The starting design is a 121-residue nanobody that sits against the strands and neighbouring loops of a bacterial DUF2188 domain-containing protein. All structures and outcomes described here are computed, and none has been measured.

Target: MPYEVYLYSIPKVSDDGKQSIPGPDSKRQEFASVDQARSFVNENKDKYDRIVLMESGGDGQKVVERYVDGNQA

Starting nanobody: QVQLQESGGGLVQAGGSLRLSCAASGTIYSIYEMGWYRQAPGKEREFVAAIEDSGRTYYADSVKGRFTISRDNAKNTVYLQMNSLKPEDTAVYYCAVEVRRSPGGPSYMYWGQGTQVTVSS

The two are predicted to dock like this:
């Protein structure tokens, strides 16, 4: 499948700076179309700190979309 | 073209340490993020750690406090110091590097060929 999405979270720090608050486990998924990949990203962008949507083919995987802390970067 | 050269894997006893290295070379204008992912047999490739060009670091919960990521921007090299290793850390470790090849151009993710880390009990 030519589209691949990685999603991961980083542990948050509590307001007092003394506790690590875990996020959800990382995910990886492949898709046949960019529209399917974008729908998956939209479902998950509020849950994960980092999302990268990539397109395979040629030299390297082209980064189509990147989200950092819920915002497109 | 961009090439990644990984090294530092191997067999180690539980509680031991390893240091992974990955050097990027080729057509590189800038590198935003360098990171490490791993894949155990029968599982999906999962995030381990990443470091941005600013020096900001990110770790999966499972490795935080045990693994330390760093980079040397002059050498375009990322390192992963893995301490207090456990059998569940056994996997093929891949470096991943997000590269711009030219000013104003798109970013590309490049992946290493992987290096085996085996932690025996």
């Amino acid at each position: 499948m030519p589209y691949e999405v990685y999603l991961y979270s980083i542990p948050k720090v509590s307001d007092d700076g003394k506790q690590s608050i875990p996020g959800p486990d990382s995910k990886r998924q492949e898709f046949a179309s960019v529209d399917q990949a974008r729908s998956f990203v939209n479902e998950n962008k509020d849950k994960y700190d980092r999302i990268v949507l990539m397109e395979s083919g040629g030299d390297g995987q082209k980064v189509v979309e990147r989200y950092v802390d819920g915002n497109q970067a | 073209q961009v090439q990644l050269q990984e090294s530092g894997g191997g067999l180690v006893q539980a509680g031991g340490s390893l240091r992974l290295s990955c050097a990027a070379s080729g057509t590189i204008y800038s590198i935003y993020e360098m990171g490490w992912y791993r894949q155990a047999p029968g599982k999906e490739r999962e995030f381990v750690a990443a470091i941005e060009d600013s020096g900001r670091t990110y770790y999966a919960d499972s490795v935080k406090g045990r693994f330390t990521i760093s980079r040397d921007n002059a050498k375009n090299t990322v390192y992963l110091q893995m301490n207090s290793l456990k059998p569940e850390d056994t996997a093929v470790y891949y470096c991943a590097v997000e590269v711009r090849r030219s000013p104003g151009g798109p970013s590309y993710m490049y992946w290493g060929q992987g290096t085996q880390v085996t932690v025996s009990s």

Numbering runs sequentially along each chain, without an antibody numbering scheme. The nanobody's CDR3 lies along the target's Asp59 to Val63, pairing backbone to backbone with Gln61 and Val63. Its framework aromatics rest on the target's Tyr6 and Tyr8, while its Glu44, Glu52 and Glu98 form salt bridges with the target's Arg28, Arg50 and Arg66, respectively. Each candidate carries substitutions in the nanobody and is compared with the current lead, initially this design.

What does Y32E/R56M do?

Prediction: The ranking is about the same, so the starting design stays. In CDR1, Tyr32 rests against the target's Arg66; in CDR2, Arg56 only grazes the target's Asp69. Neither replacement keeps a steady contact, which suggests that these interactions contribute little.

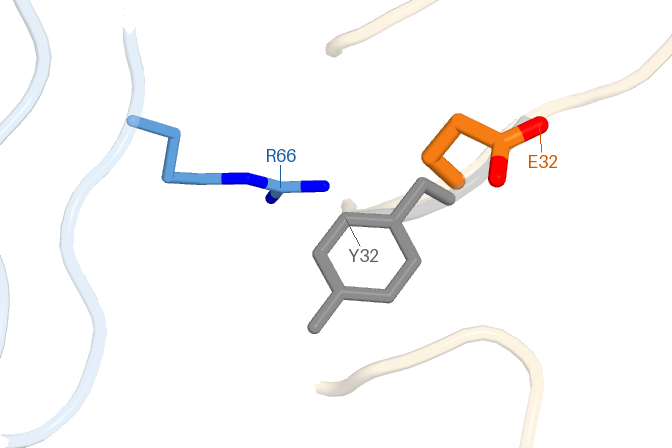
Y32E near the target's Arg66, with the old side chain in gray, the new one in orange and target residues in blue. Only one of the repeated predictions is pictured each time, with dashes for its possible hydrogen bonds; the description keeps to bonds found in a majority of the models.

How does Y32Q/E98W fare?

Prediction: Computed binding drops sharply, and no reliable pose emerges. Besides removing Tyr32, this replaces CDR3's Glu98, which touches the target's Val63 and pairs with Arg66. Since position 32 has already tolerated a change, the bulky, uncharged Trp98 is the likelier cause.

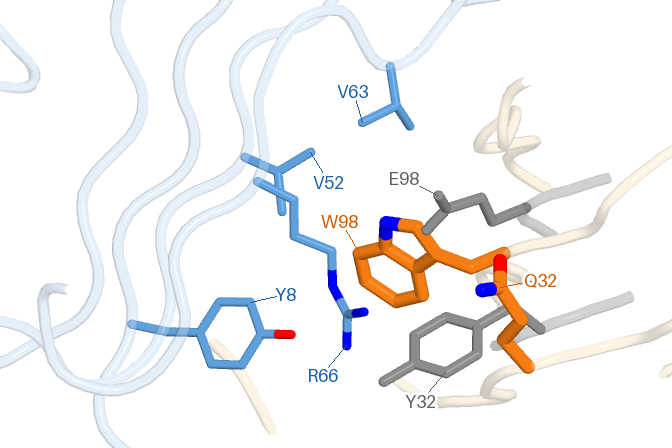
E98W and Y32Q with the target's Tyr8, Val52, Val63 and Arg66.

What about R101K/P106Q in CDR3?

Prediction: The effect is neutral, and the pair is not kept. Lys101 preserves the salt bridge to the target's Asp59 but loses arginine's hydrogen bond to that residue's backbone. Gln106 lies against the target's Lys62, as proline does, and adds a hydrogen bond to the Val63 backbone.

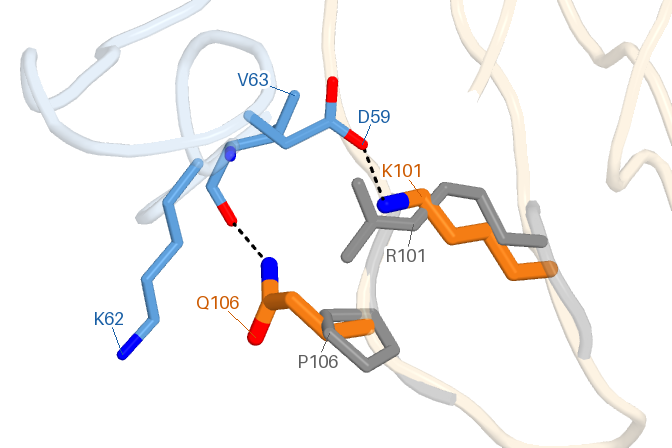
P106Q and R101K beside the target's Asp59, Lys62 and Val63.

What happens with Y58K/R101P?

Prediction: This candidate ranks far lower and cannot be placed with confidence. CDR2's Tyr58 lies against the target's Ile10 and Arg50, hydrogen-bonding to the latter, so lysine would bring positive charge toward an arginine. Proline cannot replace Arg101's salt bridge to the target's Asp59. Either change could be responsible.

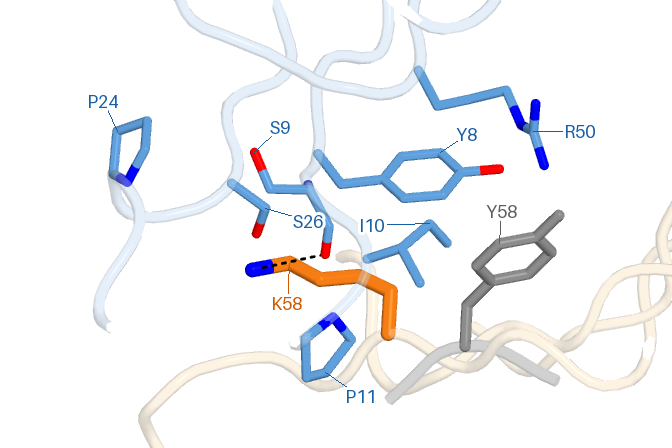
Y58K among target residues including Tyr8, Ile10 and Arg50.

How does S107K/Y108W in CDR3 compare?

Prediction: Predicted affinity is higher, making this the current lead. Lys107 keeps serine's packing and backbone hydrogen bond with the target's Val63. Tyr108 covers the target's Gln61 and Lys62, and the larger Trp108 extends to Gly57 and Gly60. Glycines leave backbone exposed for a flat ring to lie on, which may outweigh losses elsewhere, including Tyr32's contact with the target's Arg66.

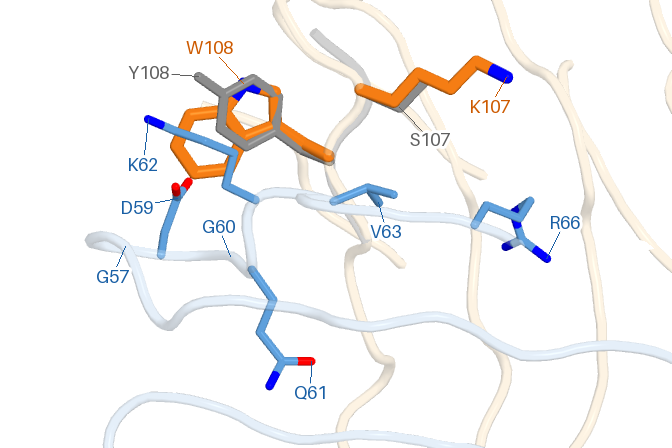
Y108W and S107K along the target's Gly57, Gly60, Gln61, Lys62 and Val63.

What is the effect of V99L/K107S?

Prediction: The modelled interaction gets weaker. Neither valine nor leucine at CDR3 position 99 steadily contacts the target, and Ser107 holds the target's Val63 just as lysine does. The contacts do not explain the decline, but it cautions against crediting the previous gain to Trp108 alone.

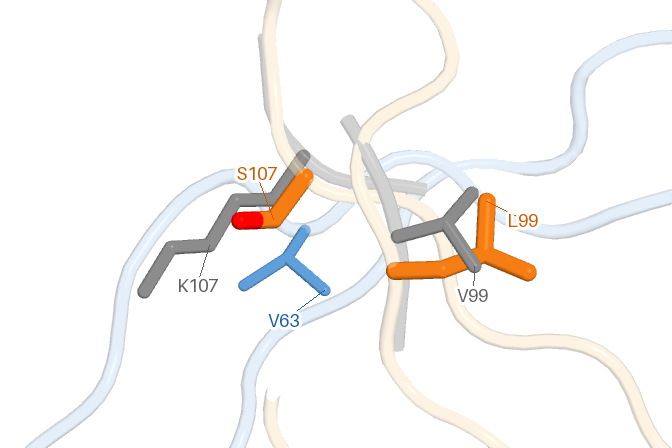
K107S and V99L with the target's Val63.

What does E33K do in CDR1?

Prediction: Predicted affinity is much lower. In the current lead, Glu33 hydrogen-bonds to the target's Tyr8 and forms salt bridges with Arg50 and Arg66. Lysine puts positive charge near both arginines, and the nanobody's Glu52 and Tyr58 also lose their polar bonds to Arg50. Repulsion is the likely explanation.

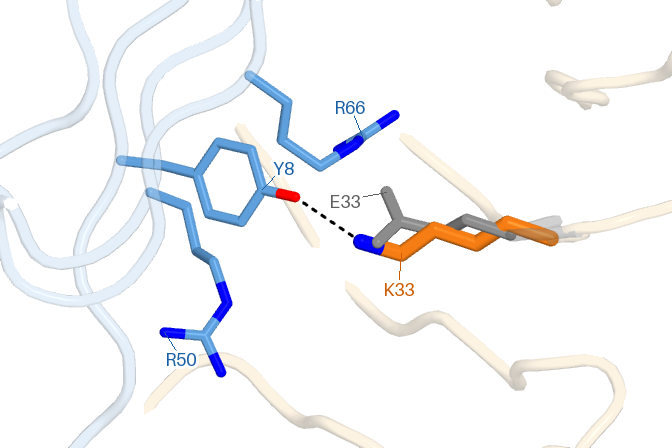
E33K with the target's Tyr8, Arg50 and Arg66.

How does E98K/Y110H turn out?

Prediction: The computed effect is strongly negative, leaving no dependable pose. Lys98 reverses the charge that pairs with the target's Arg66. Histidine shortens CDR3's Tyr110, which hydrogen-bonds to the target's Asp59 and lies over Asp59 and Gly60. Both changes plausibly hurt.

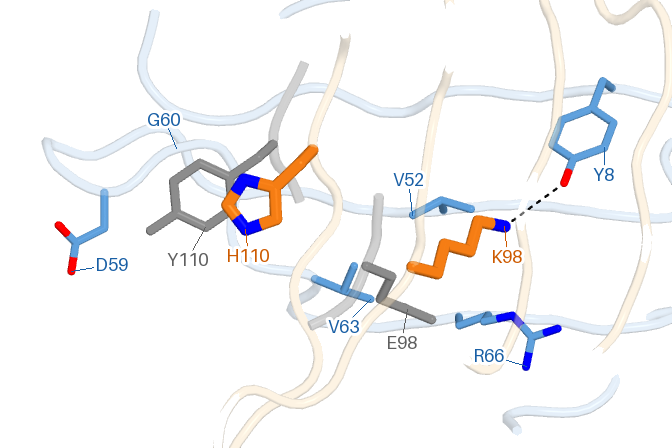
E98K and Y110H with target residues including Asp59, Gly60 and Arg66.

And Y59D/E98H?

Prediction: This candidate ranks lower. Position 59 in the nanobody's CDR2 only brushes the target, with either side chain. His98 gives up the salt bridge to the target's Arg66 for glancing contact there and at Val52, and the salt bridge from the nanobody's Glu33 to the target's Arg50 goes too, as does Arg101's to Asp59. Lost charge pairing probably matters most.

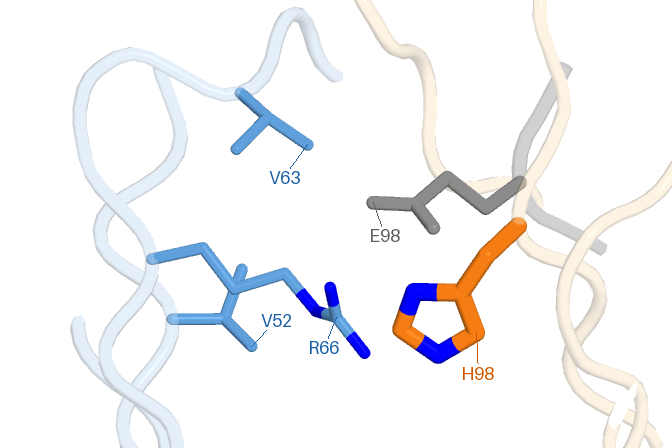
E98H beside the target's Val52, Val63 and Arg66.

What follows from Y58H/Y110R?

Prediction: Computed binding falls steeply. His58 still touches the target's Ile10 and Arg50 but lacks tyrosine's hydrogen bond. Arg110 hardly reaches the target's Asp59 and Gly60, despite a charge that might suit aspartate, and Arg101 loses its salt bridge there. Opposite charge alone seems a poor substitute for a well-placed ring.

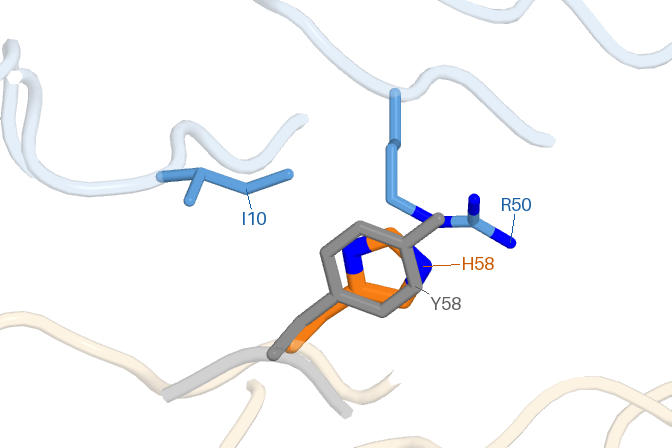
Y58H against the target's Ile10 and Arg50.

Where does Y59F/Y110I land?

Prediction: It ranks below the current lead. The nanobody's Phe59 remains peripheral, skimming the target's Ser9. Ile110, with neither ring nor hydroxyl, makes no lasting contact with the target's Asp59 or Gly60, and Trp108 slips off the target's Gly57. The loss of Tyr110 is the more likely cause.

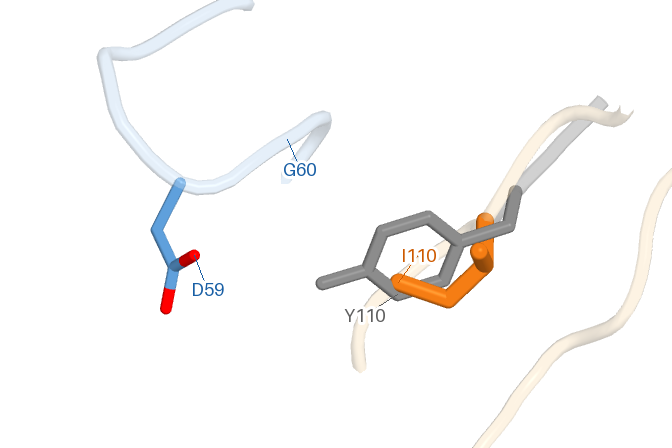
Y110I near the target's Asp59 and Gly60.

What does K107H/W108Y change?

Prediction: Computed binding goes down. His107 keeps the contacts with the target's Val63 and adds a hydrogen bond to Arg66, while the nanobody's Glu33 loses its salt bridge to that arginine. Tyr108 covers only the target's Lys62, giving up Gly57, Gly60 and Gln61. This fits a benefit from tryptophan's broader ring.

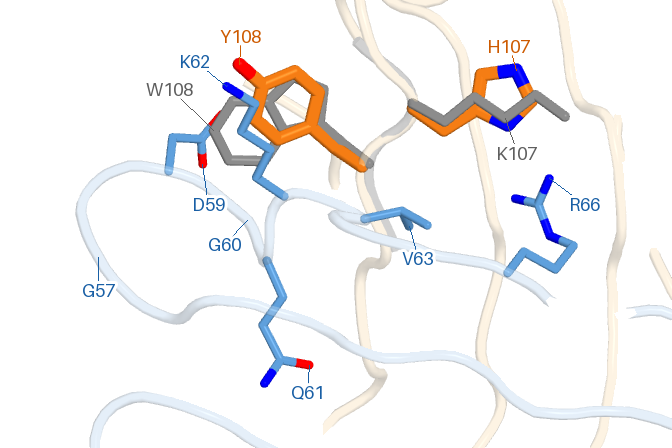
W108Y and K107H with target residues including Gly57, Gly60, Lys62, Val63 and Arg66.

How does E33L/R101S perform?

Prediction: The candidate ranks much lower, and its placement is unresolved. Leucine offers no polar group to the target's Tyr8, Arg50 or Arg66, all partners of Glu33. Serine cannot maintain Arg101's salt bridge with the target's Asp59. The two effects cannot be separated.

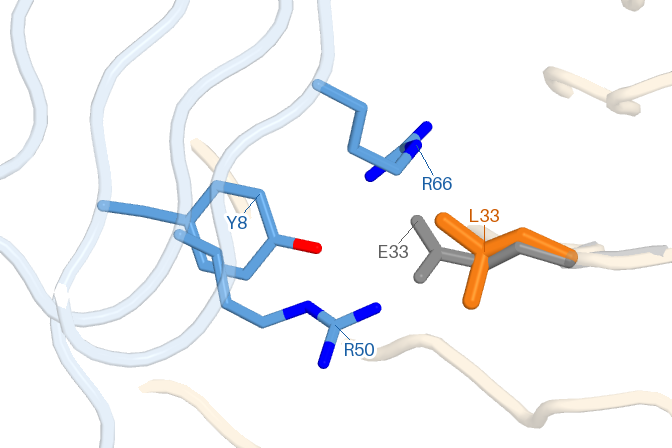
E33L with the target's Tyr8, Arg50 and Arg66, the variant laid onto the earlier design's pose.

What comes of Y58I/Y59G in CDR2?

Prediction: The modelled interaction gets stronger, and this becomes the current lead. Ile58 gives up the hydrogen bond to the target's Arg50 but packs against Tyr8 as well as Ile10 and Arg50. The nanobody's Gly59 makes only fleeting contact, while its Lys64 gains a hydrogen bond to the target's Ser20. Closer nonpolar packing may explain the gain, though glycine's flexibility could contribute.

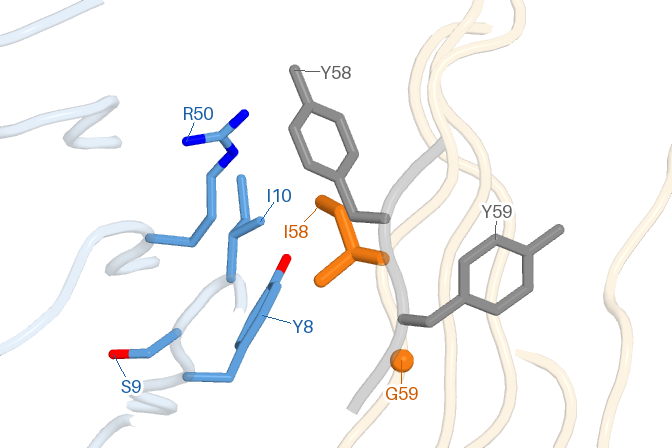
Y58I and Y59G with the target's Tyr8, Ser9, Ile10 and Arg50.

What happens with I58K?

Prediction: Predicted affinity is far lower. Lysine abandons isoleucine's packing on the target's Tyr8, Ile10 and Arg50 and pairs with Asp69 instead. The whole pose shifts, separating the nanobody's Glu52 from the target's Arg50 and its Tyr37 from the target's Tyr6. A new salt bridge apparently cannot compensate for the disrupted fit.

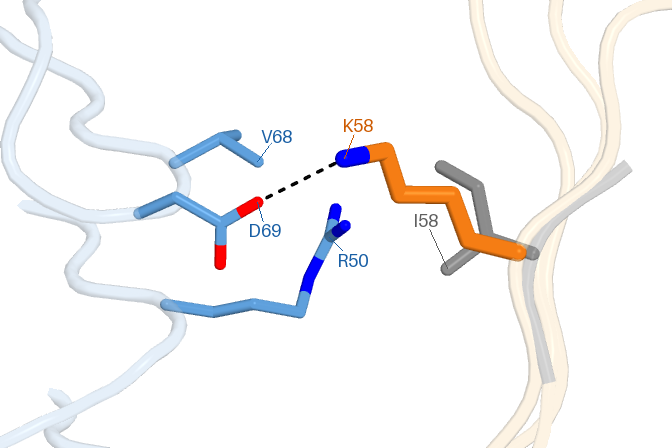
I58K with the target's Arg50, Val68 and Asp69, the old binder laid onto the new pose.

What is the effect of R56K?

Prediction: Computed binding is essentially unchanged, so Arg56 stays. In the current lead this CDR2 arginine sits close to the target's Arg50, and lysine preserves the same meeting of positive charges.

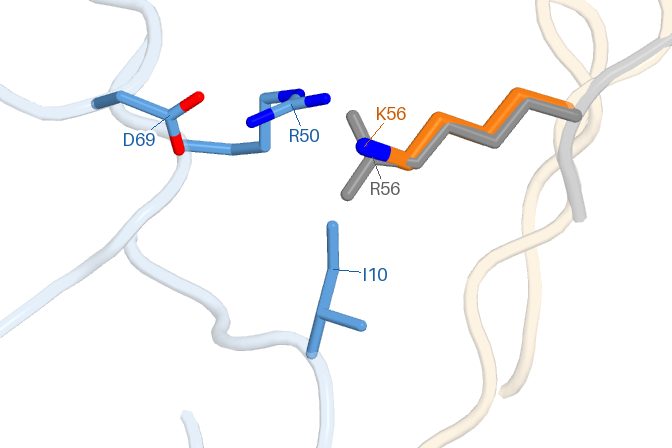
R56K near the target's Ile10, Arg50 and Asp69.

How does I58H/Y110N compare?

Prediction: The predicted effect is negative. His58 retains the target's Ile10 and Arg50 but loses Tyr8. The short Asn110 has no stable hold on the target's Asp59 or Gly60, and Arg101's salt bridge to that aspartate disappears. Reduced packing at both positions probably contributes.

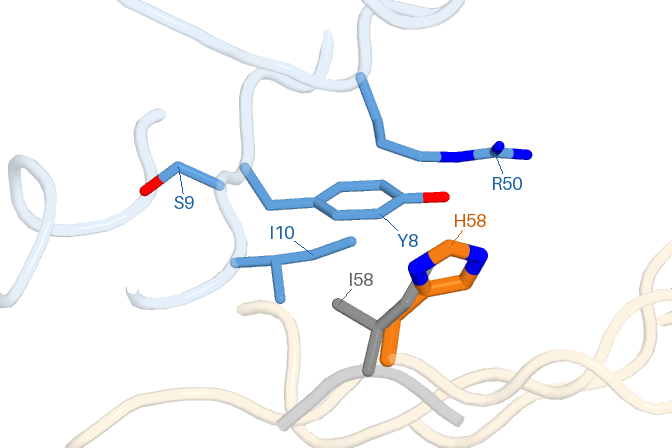
I58H with the target's Tyr8, Ser9, Ile10 and Arg50.

What does E33N do?

Prediction: This candidate ranks higher and becomes the current lead. Surprisingly, Asn33 only grazes the target's Arg66, surrendering glutamate's salt bridge there and its hydrogen bond to Tyr8. Elsewhere, the nanobody's Arg45 settles against the target's Tyr6, and Val2 and Phe47 gain backbone hydrogen bonds to the target's Asp59 and Ser26, respectively. The local contacts do not explain the gain; a smaller, neutral polar residue may let the framework seat better.

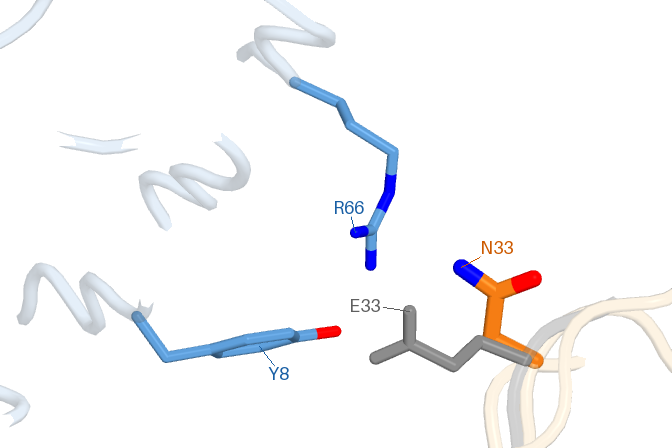
E33N beside the target's Tyr8 and Arg66.

What about I58L/W108V?

Prediction: Computed binding goes down sharply, with no trustworthy pose. Leucine moves the branch point of the side chain that fits the target's Tyr8, Ile10 and Arg50. Valine is much too small to match tryptophan's spread over the target's Gly57 and Gly60 to Lys62. That looks the larger disruption, but neither substitution is tested alone.

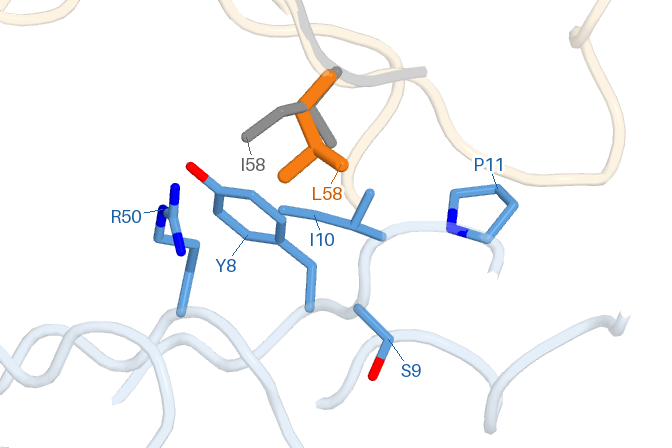
I58L with target residues including Tyr8, Ile10 and Arg50, the variant laid onto the earlier design's pose.

The best design overall carries E33N/Y58I/Y59G/S107K/Y108W. It ranks far higher than the start, and its interface is predicted with confidence.

Final nanobody: QVQLQESGGGLVQAGGSLRLSCAASGTIYSIYNMGWYRQAPGKEREFVAAIEDSGRTIGADSVKGRFTISRDNAKNTVYLQMNSLKPEDTAVYYCAVEVRRSPGGPKWMYWGQGTQVTVSS

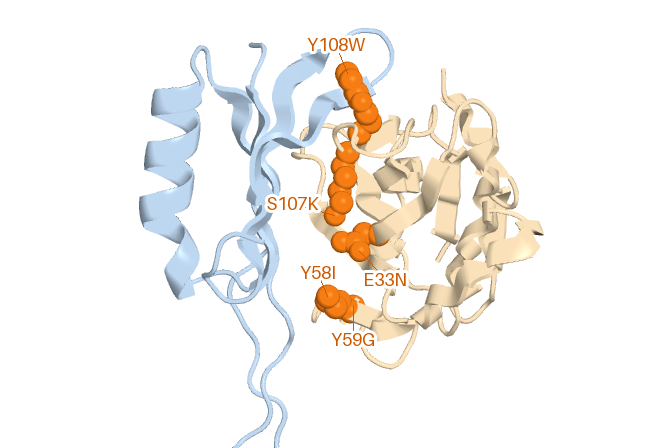
The final complex, with the target in pale blue, the nanobody in pale orange and side chains that differ from the start as orange spheres.

For this target, the predictions favor a CDR3 that pairs with the backbone of the target's Gln61 and Val63 and covers the adjacent glycines with broad rings. That means tryptophan at nanobody position 108, alongside Lys107, and tyrosine at 110, whose hydroxyl can bond to the target's Asp59. They also favor an acid at 98 for the target's Arg66 and arginine or lysine at 101 for its Asp59. Much of this evidence comes from paired substitutions, so individual contributions remain uncertain.

Around the target's Tyr8, Ile10 and Arg50, the preferred combination is nonpolar Ile58 with Gly59, plus small, neutral, polar Asn33. The nanobody's framework contacts with the target's Tyr6 and Tyr8, and its Glu44 and Glu52 salt bridges, persist in the final model but are never tested by substitution. Nanobody positions 32, 56 and 106 appear more forgiving. The predictions argue most clearly against lysine at 33 or 58, near the target's arginines, and also against removing the acid at 98 or giving up the large rings at 108 and 110.